# Side-chain replacements in a minibinder against the anti-sigma F factor antagonist

The target is the anti-sigma F factor antagonist from Eubacteriales, a member of a protein family that regulates bacterial sporulation.

Target sequence: MKYQVQENCLTVFLPNELDHHNAEEIRKESDHLIEHNHIRYVIFDFKETNFMDSSGIGVIMGRYKRIYLLGGEVCAVHTNERMRKILTMSGVTKIMQIYEEEE

The binder is a helical miniprotein of 82 residues.

Starting sequence: SNHAELFKDPVKARALRHMVRKILEAIAGRSSGAIRQMAEFILDAMKAGKKASPEFMAEVEKVYSPEQIETLKKEFPSVFGQ

A model of the two together, with the target as the first chain:
């Protein structure tokens, strides 16, 4: 499962490696789903994700920019320590909150 | 309604609650305890697959103008629609 729509929420289940090999497909499919489903919330699910490069950062930023213009929000869930570090160092956490499991 | 899948993951449920609150604040042009509480009620309604109760609508009408309520119906149609 790569995508789930429930209500105004699109969940994007990110692949093990988020890079230029899959960035364009994620952009195209998420654009389609956002347009056709009145999406206001995008959740990036990093549960299976262990690698991300600048192409992956670009996909996340592009989804943020589109959702921002619609008055919505984006976030990340289920990040591991490596992904949290990349998101923080790239500045993505300035525009997107990471939600962690609570103890 | 098929909202149960989203709420089975407590992290996603918490993320959605925060994002709903932010949209409610943006529509109102302000933040308040009442708006934060409305986000909780909206999530509860979504989880239950139910429309806003008359009691909840009375609280919404204290915070939001009729024009803003039309925006809420567009943003949360399962809760405020129809």
């Amino acid at each position: 499962m790569k995508y789930q729509v429930q209500e105004n929420c699109l969940t994007v289940f990110l692949p093990n490696e988020l890079d230029h090999h899959n960035a364009e497909e994620i952009r195209k499919e998420s654009d389609h789903l956002i347009e056709h489903n009145h999406i206001r919330y995008v959740i990036f699910d990093f549960k299976e994700t262990n690698f991300m490069d600048s192409s992956g950062i670009g996909v996340i930023m592009g989804r943020y920019k589109r959702i921002y213009l619609l008055g919505g929000e984006v976030c990340a869930v289920h990040t591991n320590e490596r992904m949290r570090k990349i998101l923080t160092m790239s500045g993505v956490t300035k525009i997107m909150q990471i939600y962690e499991e609570e103890e | 309604s098929n909202h149960a899948e989203l709420f089975k993951d407590p992290v996603k449920a918490r993320a959605l609650r925060h994002m709903v609150r932010k949209i409610l604040e943006a529509i109102a042009g302000r933040s308040s305890g009442a708006i934060r509480q409305m986000a909780e009620f909206i999530l509860d309604a979504m989880k239950a697959g139910k429309k806003a109760s008359p009691e909840f609508m009375a609280e919404v009408e204290k915070v939001y103008s009729p024009e803003q309520i039309e925006t809420l119906k567009k943003e949360f149609p399962s809760v405020f629609g129809q």

The site consists mostly of β-strands and their adjoining loops. Target residues Y41, I43, C75, V77 and Y99 form a largely hydrophobic surface, accompanied by the acidic D45, E73 and E100 to E102. Binder helix 2 lies across this surface, while helix 1 meets the target near Q6.

All structures and outcomes here are computed rather than measured, so the predicted effects on binding may be mistaken. Each variant is compared with the parent sequence, meaning the best design up to that point.

## M19F

The variant M19F scores level with the parent sequence and is not kept. In binder helix 2, methionine rests against target Y41, I43, E73, V74 and C75. Phenylalanine retains Y41, E73 and C75, while binder V20 loses touch with target Y41. The hydrophobic surface apparently accommodates a ring without rewarding it.

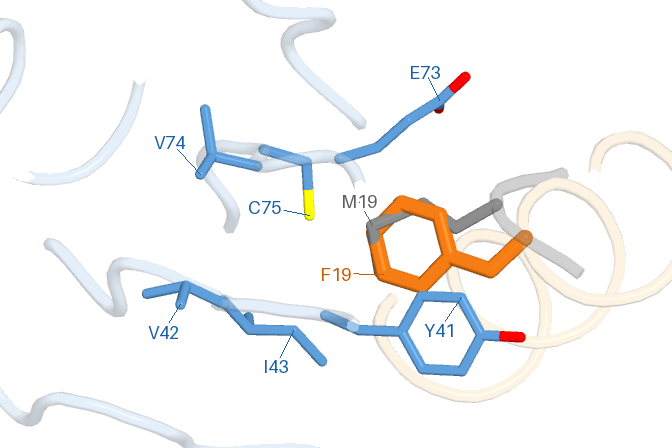
Binder M19F is shown near target Y41, I43, E73 and C75, with the old side chain in gray, the new one in orange and target residues in blue. In every panel, a dashed line is a polar contact in that particular model; the discussion ignores those that don't recur across predictions.

## N2S

With N2S in helix 1, the design scores about the same as the parent sequence. Asparagine and serine both form a backbone hydrogen bond with target Q6, an interaction that need not depend on the side chain. Asparagine stays.

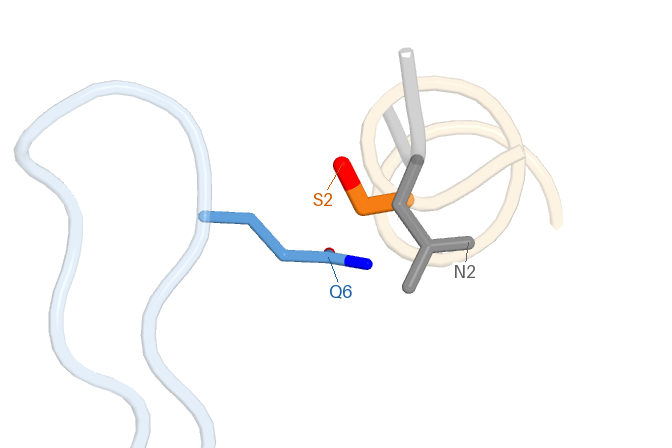
Binder N2S is shown beside target Q6.

## L6Y/L16S

The pair L6Y/L16S scores far below the parent sequence. Binder L6 in helix 1 ordinarily lies against target Q6 and C9, and binder L16 in helix 2 against target Y41. The variant cannot be placed reliably on the target. Tyrosine may crowd the first site and serine may leave the second uncovered, but their effects cannot be separated.

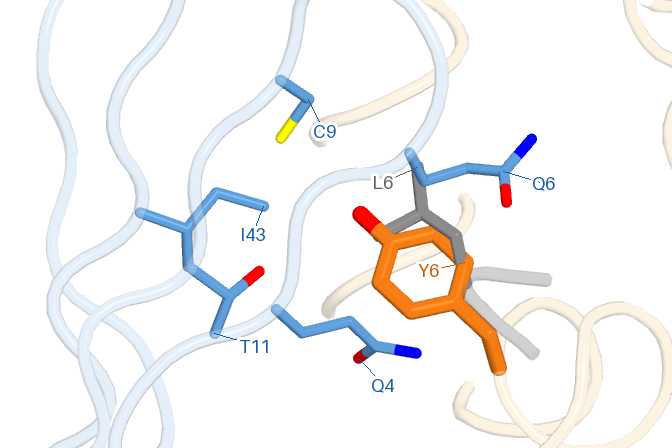
Binder L6Y is shown with target Q4, Q6, C9, T11 and I43.

## H18R

The replacement H18R, in helix 2, scores below the parent sequence. Histidine touches target Y99 and forms a hydrogen bond with it, whereas the arginine variant yields no trustworthy model of the complex. A longer, more flexible side chain may settle less readily here, though no contacts are available to confirm this.

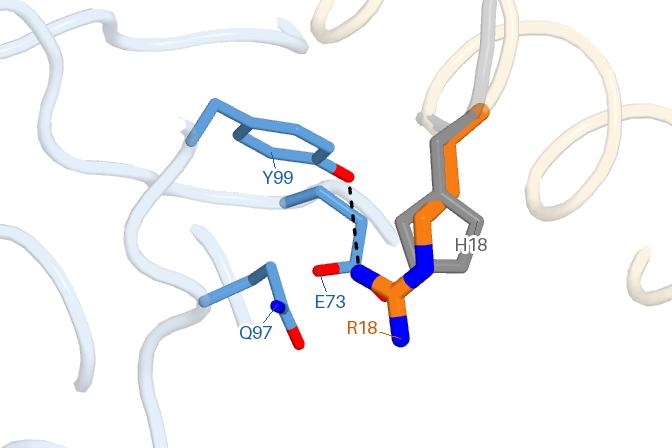
Binder H18R is shown near target E73, Q97 and Y99.

## H18V

At the same position, H18V scores on a par with the parent sequence and is set aside. Valine still leans on target Y99 but cannot make the side-chain hydrogen bond. Elsewhere, binder E5 gains contact with target Q6. The hydrogen bond to Y99 appears dispensable.

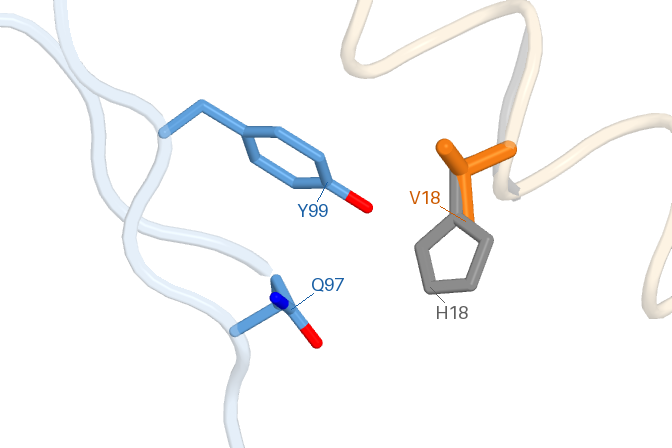
Binder H18V is shown with target Q97 and Y99.

## E61R

Reversing a charge in helix 4 with E61R gives a variant that scores level with the parent sequence. Neither side chain makes lasting contact with the target, which probably explains the indifference. The parent is unchanged.

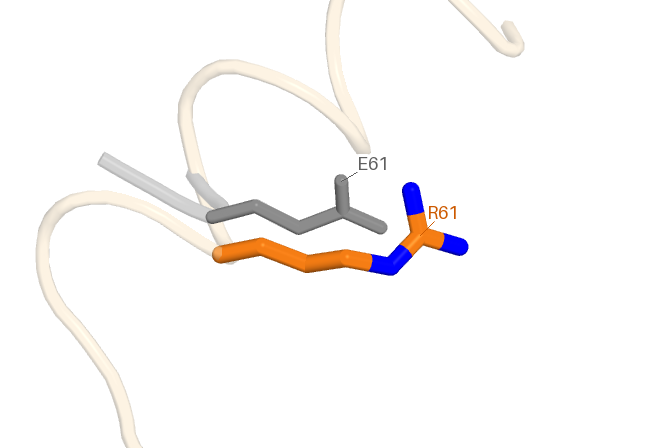
Binder E61R is shown with no target residue close enough to draw.

## M19L

The variant M19L scores below the parent sequence. Methionine reaches from helix 2 across target Y41, I43 and E73 to C75, but with leucine the binder's placement becomes uncertain. Since phenylalanine is tolerated and all three residues are hydrophobic, shape is the likelier cause: leucine's short, forked side chain may fit less well than a flexible chain or a flat ring.

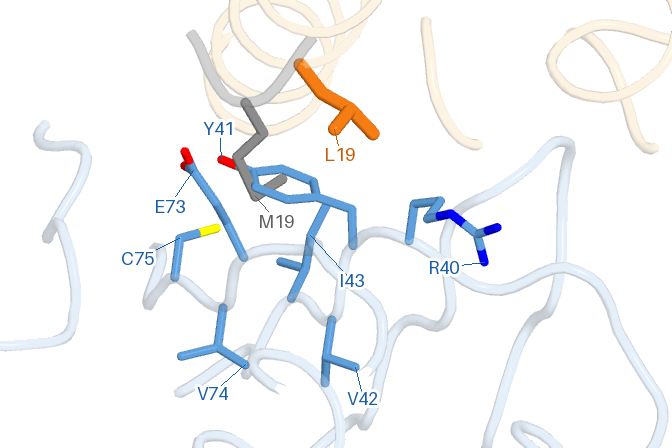
Binder M19L is shown among target Y41, I43, E73, V74 and C75.

## R14Y

The helix 2 replacement R14Y scores about even with the parent sequence and is not adopted. Arginine forms a salt bridge with target E102 and a hydrogen bond to the backbone of target E100. Tyrosine gives these up and settles against target Y99, so aromatic packing may offset the lost polar interactions.

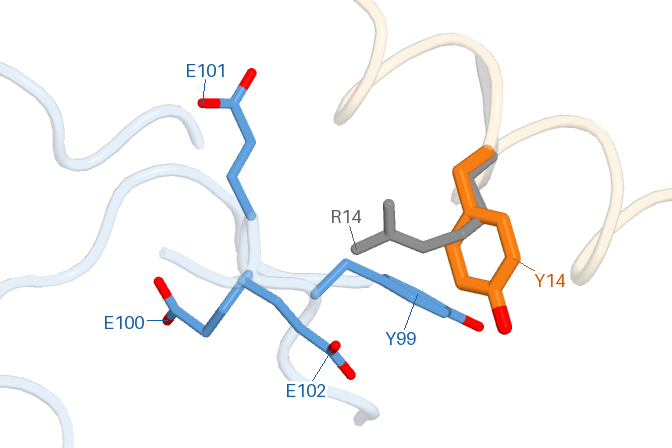
Binder R14Y is shown beside target Y99, E100, E101 and E102.

## N2W/R14W

Together, N2W/R14W score far below the parent sequence. The parent has a backbone hydrogen bond between binder N2 and target Q6, and a salt bridge between binder R14 and target E102. No dependable arrangement emerges for the variant. Each position tolerates another replacement, so tryptophan's bulk is a plausible problem at either or both.

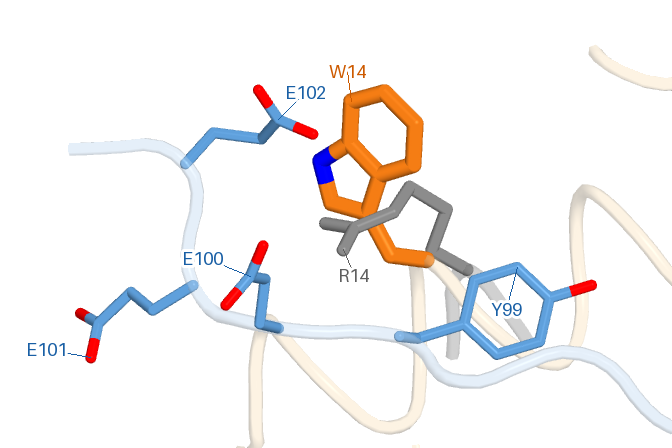
Binder R14W is shown with target Y99 through E102.

## V11K/M19L

The variant V11K/M19L, with both replacements in helix 2, scores far below the parent sequence. Binder V11 normally nestles among target V77, H78 and Y99 to E101, and binder M19 covers the patch around target C75. The new contacts cannot be assigned. Because M19L alone costs less, V11K appears to add harm, perhaps by forcing a long, charged side chain into a space suited to a compact nonpolar one.

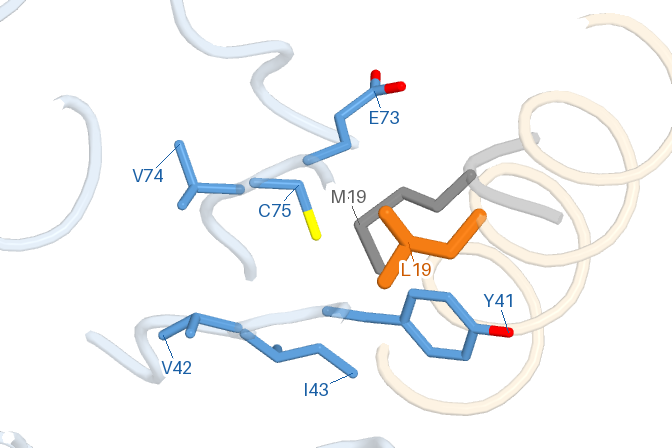
Binder M19L is shown near target Y41, I43, E73 and C75.

## E5A/H18E

With E5A/H18E, the design scores level with the parent sequence, and neither replacement is kept. Binder position 5, in helix 1, only grazes target Q4 and Q6 with either side chain. Glutamate at position 18 keeps contact with target Y99 without the hydrogen bond, as valine does. Binder K22 also loses its salt bridge to target E73, with no evident net cost.

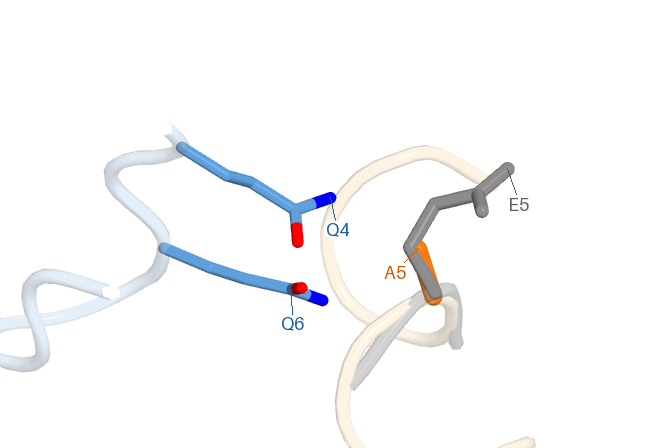
Binder E5A is shown beside target Q4 and Q6.

## H3F/H18R

The pair H3F/H18R scores far above the parent sequence and becomes the new parent. In helix 1, H3 only brushes target Q6 and E7, whereas F3 packs against both. Binder R18 touches target Y99 without histidine's hydrogen bond. Among other shifts, binder I23 gains contact with target E73 and binder M19 loses target I43.

Since H18R alone scores below the same parent, the gain points to F3, whose ring plausibly covers the nonpolar stems of target Q6 and E7. Whether R18 helps in this setting or is merely tolerated remains open, because H3F is not examined alone.

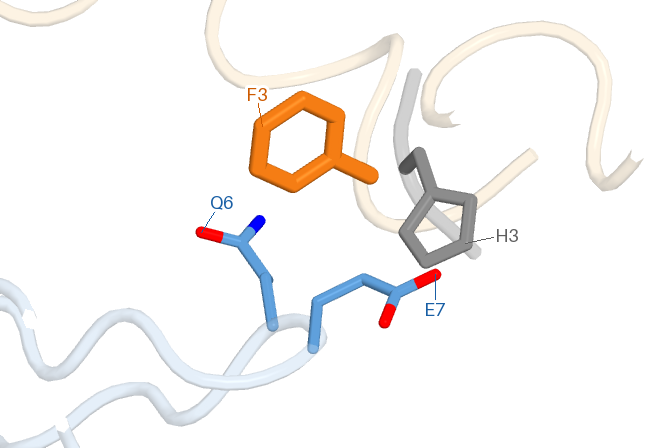
Binder H3F is shown with target Q6 and E7.

## M19V/P77N

The variant M19V/P77N scores far below the new parent sequence. Binder M19 contacts target Y41 and E73 to C75, while binder P77, in a loop, has no stable target partner. The variant's docking is unresolved. Valine may be too short and branched, echoing leucine, but removing proline could also loosen the loop.

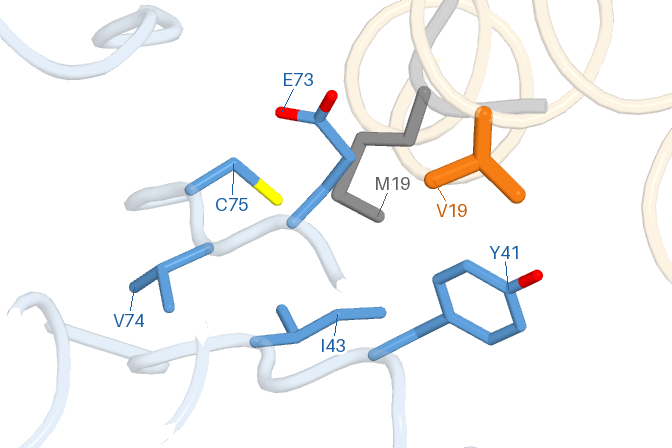
Binder M19V is shown among target Y41, I43, E73, V74 and C75.

## A45Q

In helix 3, A45Q scores much the same as the parent sequence. Neither alanine nor the longer, polar glutamine engages the target consistently, so the added amide apparently finds no partner there. Alanine stays.

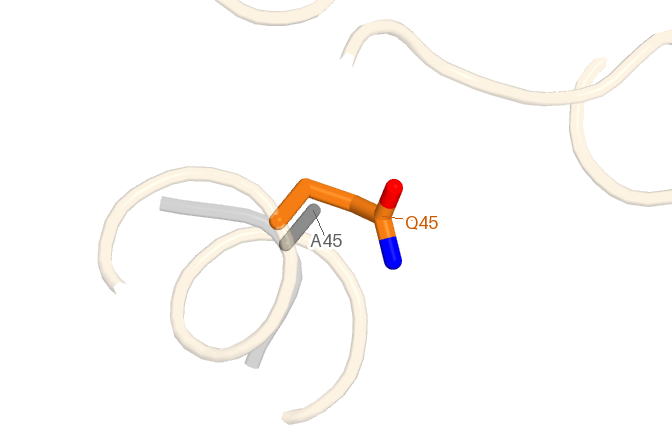
Binder A45Q is shown with no target residue in drawing range.

## K12I/R14H

Combining K12I/R14H in helix 2 gives a design that scores far below the parent sequence. Binder K12 lies along target I43 and V77 and forms a salt bridge with target D45, while binder R14 pairs with target E102. The variant has no reliably modelled complex. Removing both positive charges plausibly weakens the match to this acidic region. The tolerance of R14Y casts suspicion on K12I without isolating it.

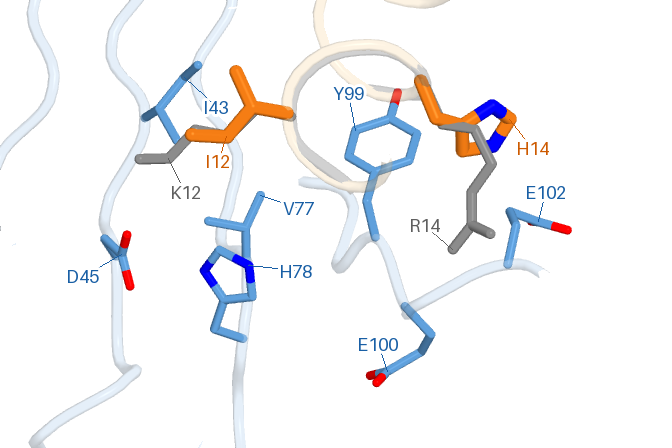
Binder K12I/R14H is shown near target I43, D45, V77, Y99 and E102.

## G81A

The replacement G81A scores even with the parent sequence and is not retained. This position lies in the binder's terminal loop and holds no persistent target contact before or after, so an extra methyl group seems to matter little.

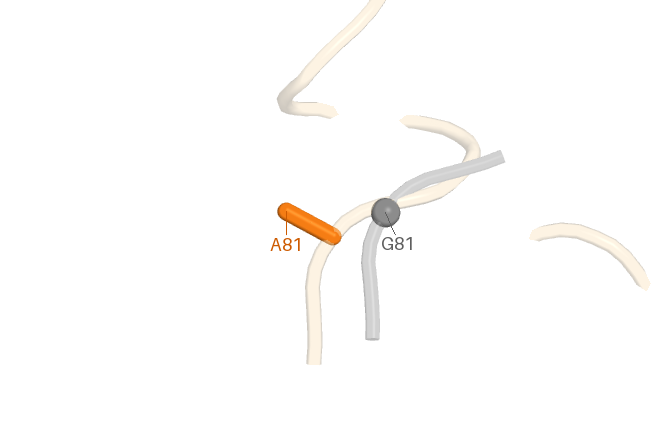
Binder G81A is shown without target residues, none being near enough to draw.

## N2D

A variant carrying N2D scores level with the parent sequence. Here binder N2 both touches target Q6 and makes the backbone hydrogen bond, and aspartate keeps only the bond. As with serine, the backbone interaction survives a change of side chain. Asparagine again stays.

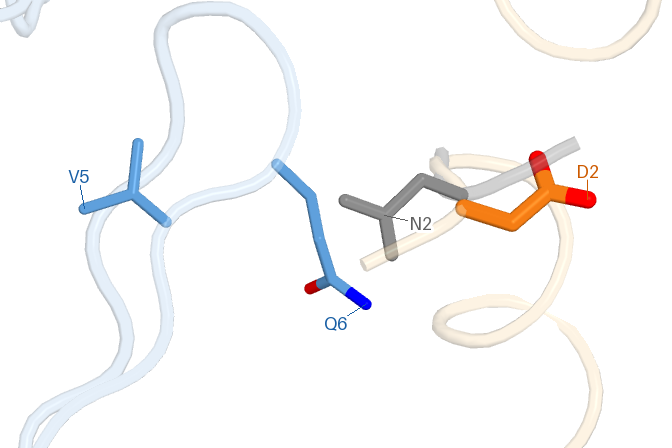
Binder N2D is shown beside target V5 and Q6.

## T71F

The helix 5 replacement T71F scores far above the parent sequence and is carried forward. Neither threonine nor phenylalanine makes sustained contact with the target, so the contacts do not explain the gain. Improved packing within the binder is one untested possibility.

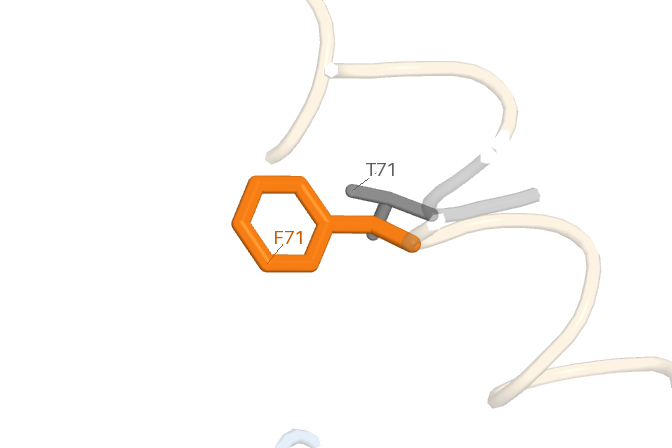
Binder T71F is shown with no target residue near enough to appear.

## K22R/F76P

The pair K22R/F76P scores far below the parent sequence. Binder K22 in helix 2 forms a salt bridge with target E73, and binder loop residue F76 rests on target Y41. The variant's position on the target is uncertain. Arginine preserves the charge, whereas proline removes an aromatic ring and constrains the backbone, making F76P the likelier but unproven cause.

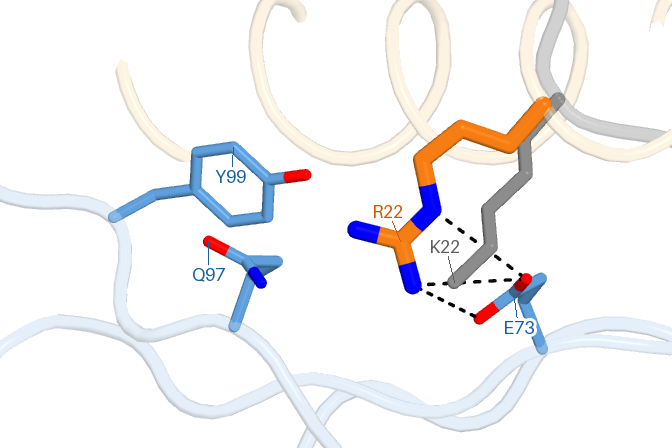
Binder K22R is shown with target E73, Q97 and Y99.

## The final design: H3F/H18R/T71F

The best design carries H3F/H18R/T71F. It scores far above the starting sequence, and its interface is predicted with confidence.

Final sequence: SNFAELFKDPVKARALRRMVRKILEAIAGRSSGAIRQMAEFILDAMKAGKKASPEFMAEVEKVYSPEQIEFLKKEFPSVFGQ

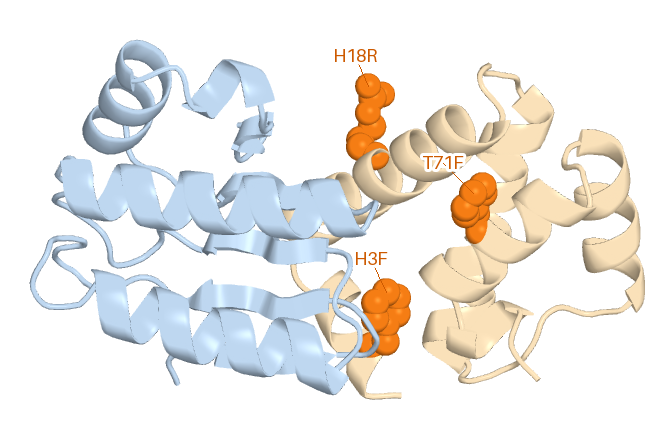
The whole final complex is shown with the target in pale blue, the binder in pale orange and the side chains changed by H3F/H18R/T71F as orange spheres.

## What this target wants from a binder

The predictions favor a helix 2 that lays nonpolar side chains across the target's strands. Compact V11 and A15 meet the region around target Y99, while L16, V20 and I23, joined by loop residue F76, surround target Y41. Binder position 19 suits methionine or phenylalanine. Positive side chains at binder positions 12, 14 and 22 complement target D45, E102 and E73, respectively, although the salt bridges at 14 and 22 can each be lost without an evident penalty.

Beyond this helix, the favored design has phenylalanine at position 3, against target Q6 and E7, and at position 71, where its role is unexplained. Binder position 2 accepts small polar residues. Position 18 accepts histidine, valine or glutamate beside target Y99, with arginine supported only in the company of F3.

The predictions disfavor leucine at binder position 19 and, at least alongside it, lysine at 11. Evidence from paired replacements also argues, less specifically, against shrinking the hydrophobic side chains at 16, 19 or 76, introducing tyrosine at 6 or tryptophans at 2 and 14, and removing the charges at 12 and 14 together.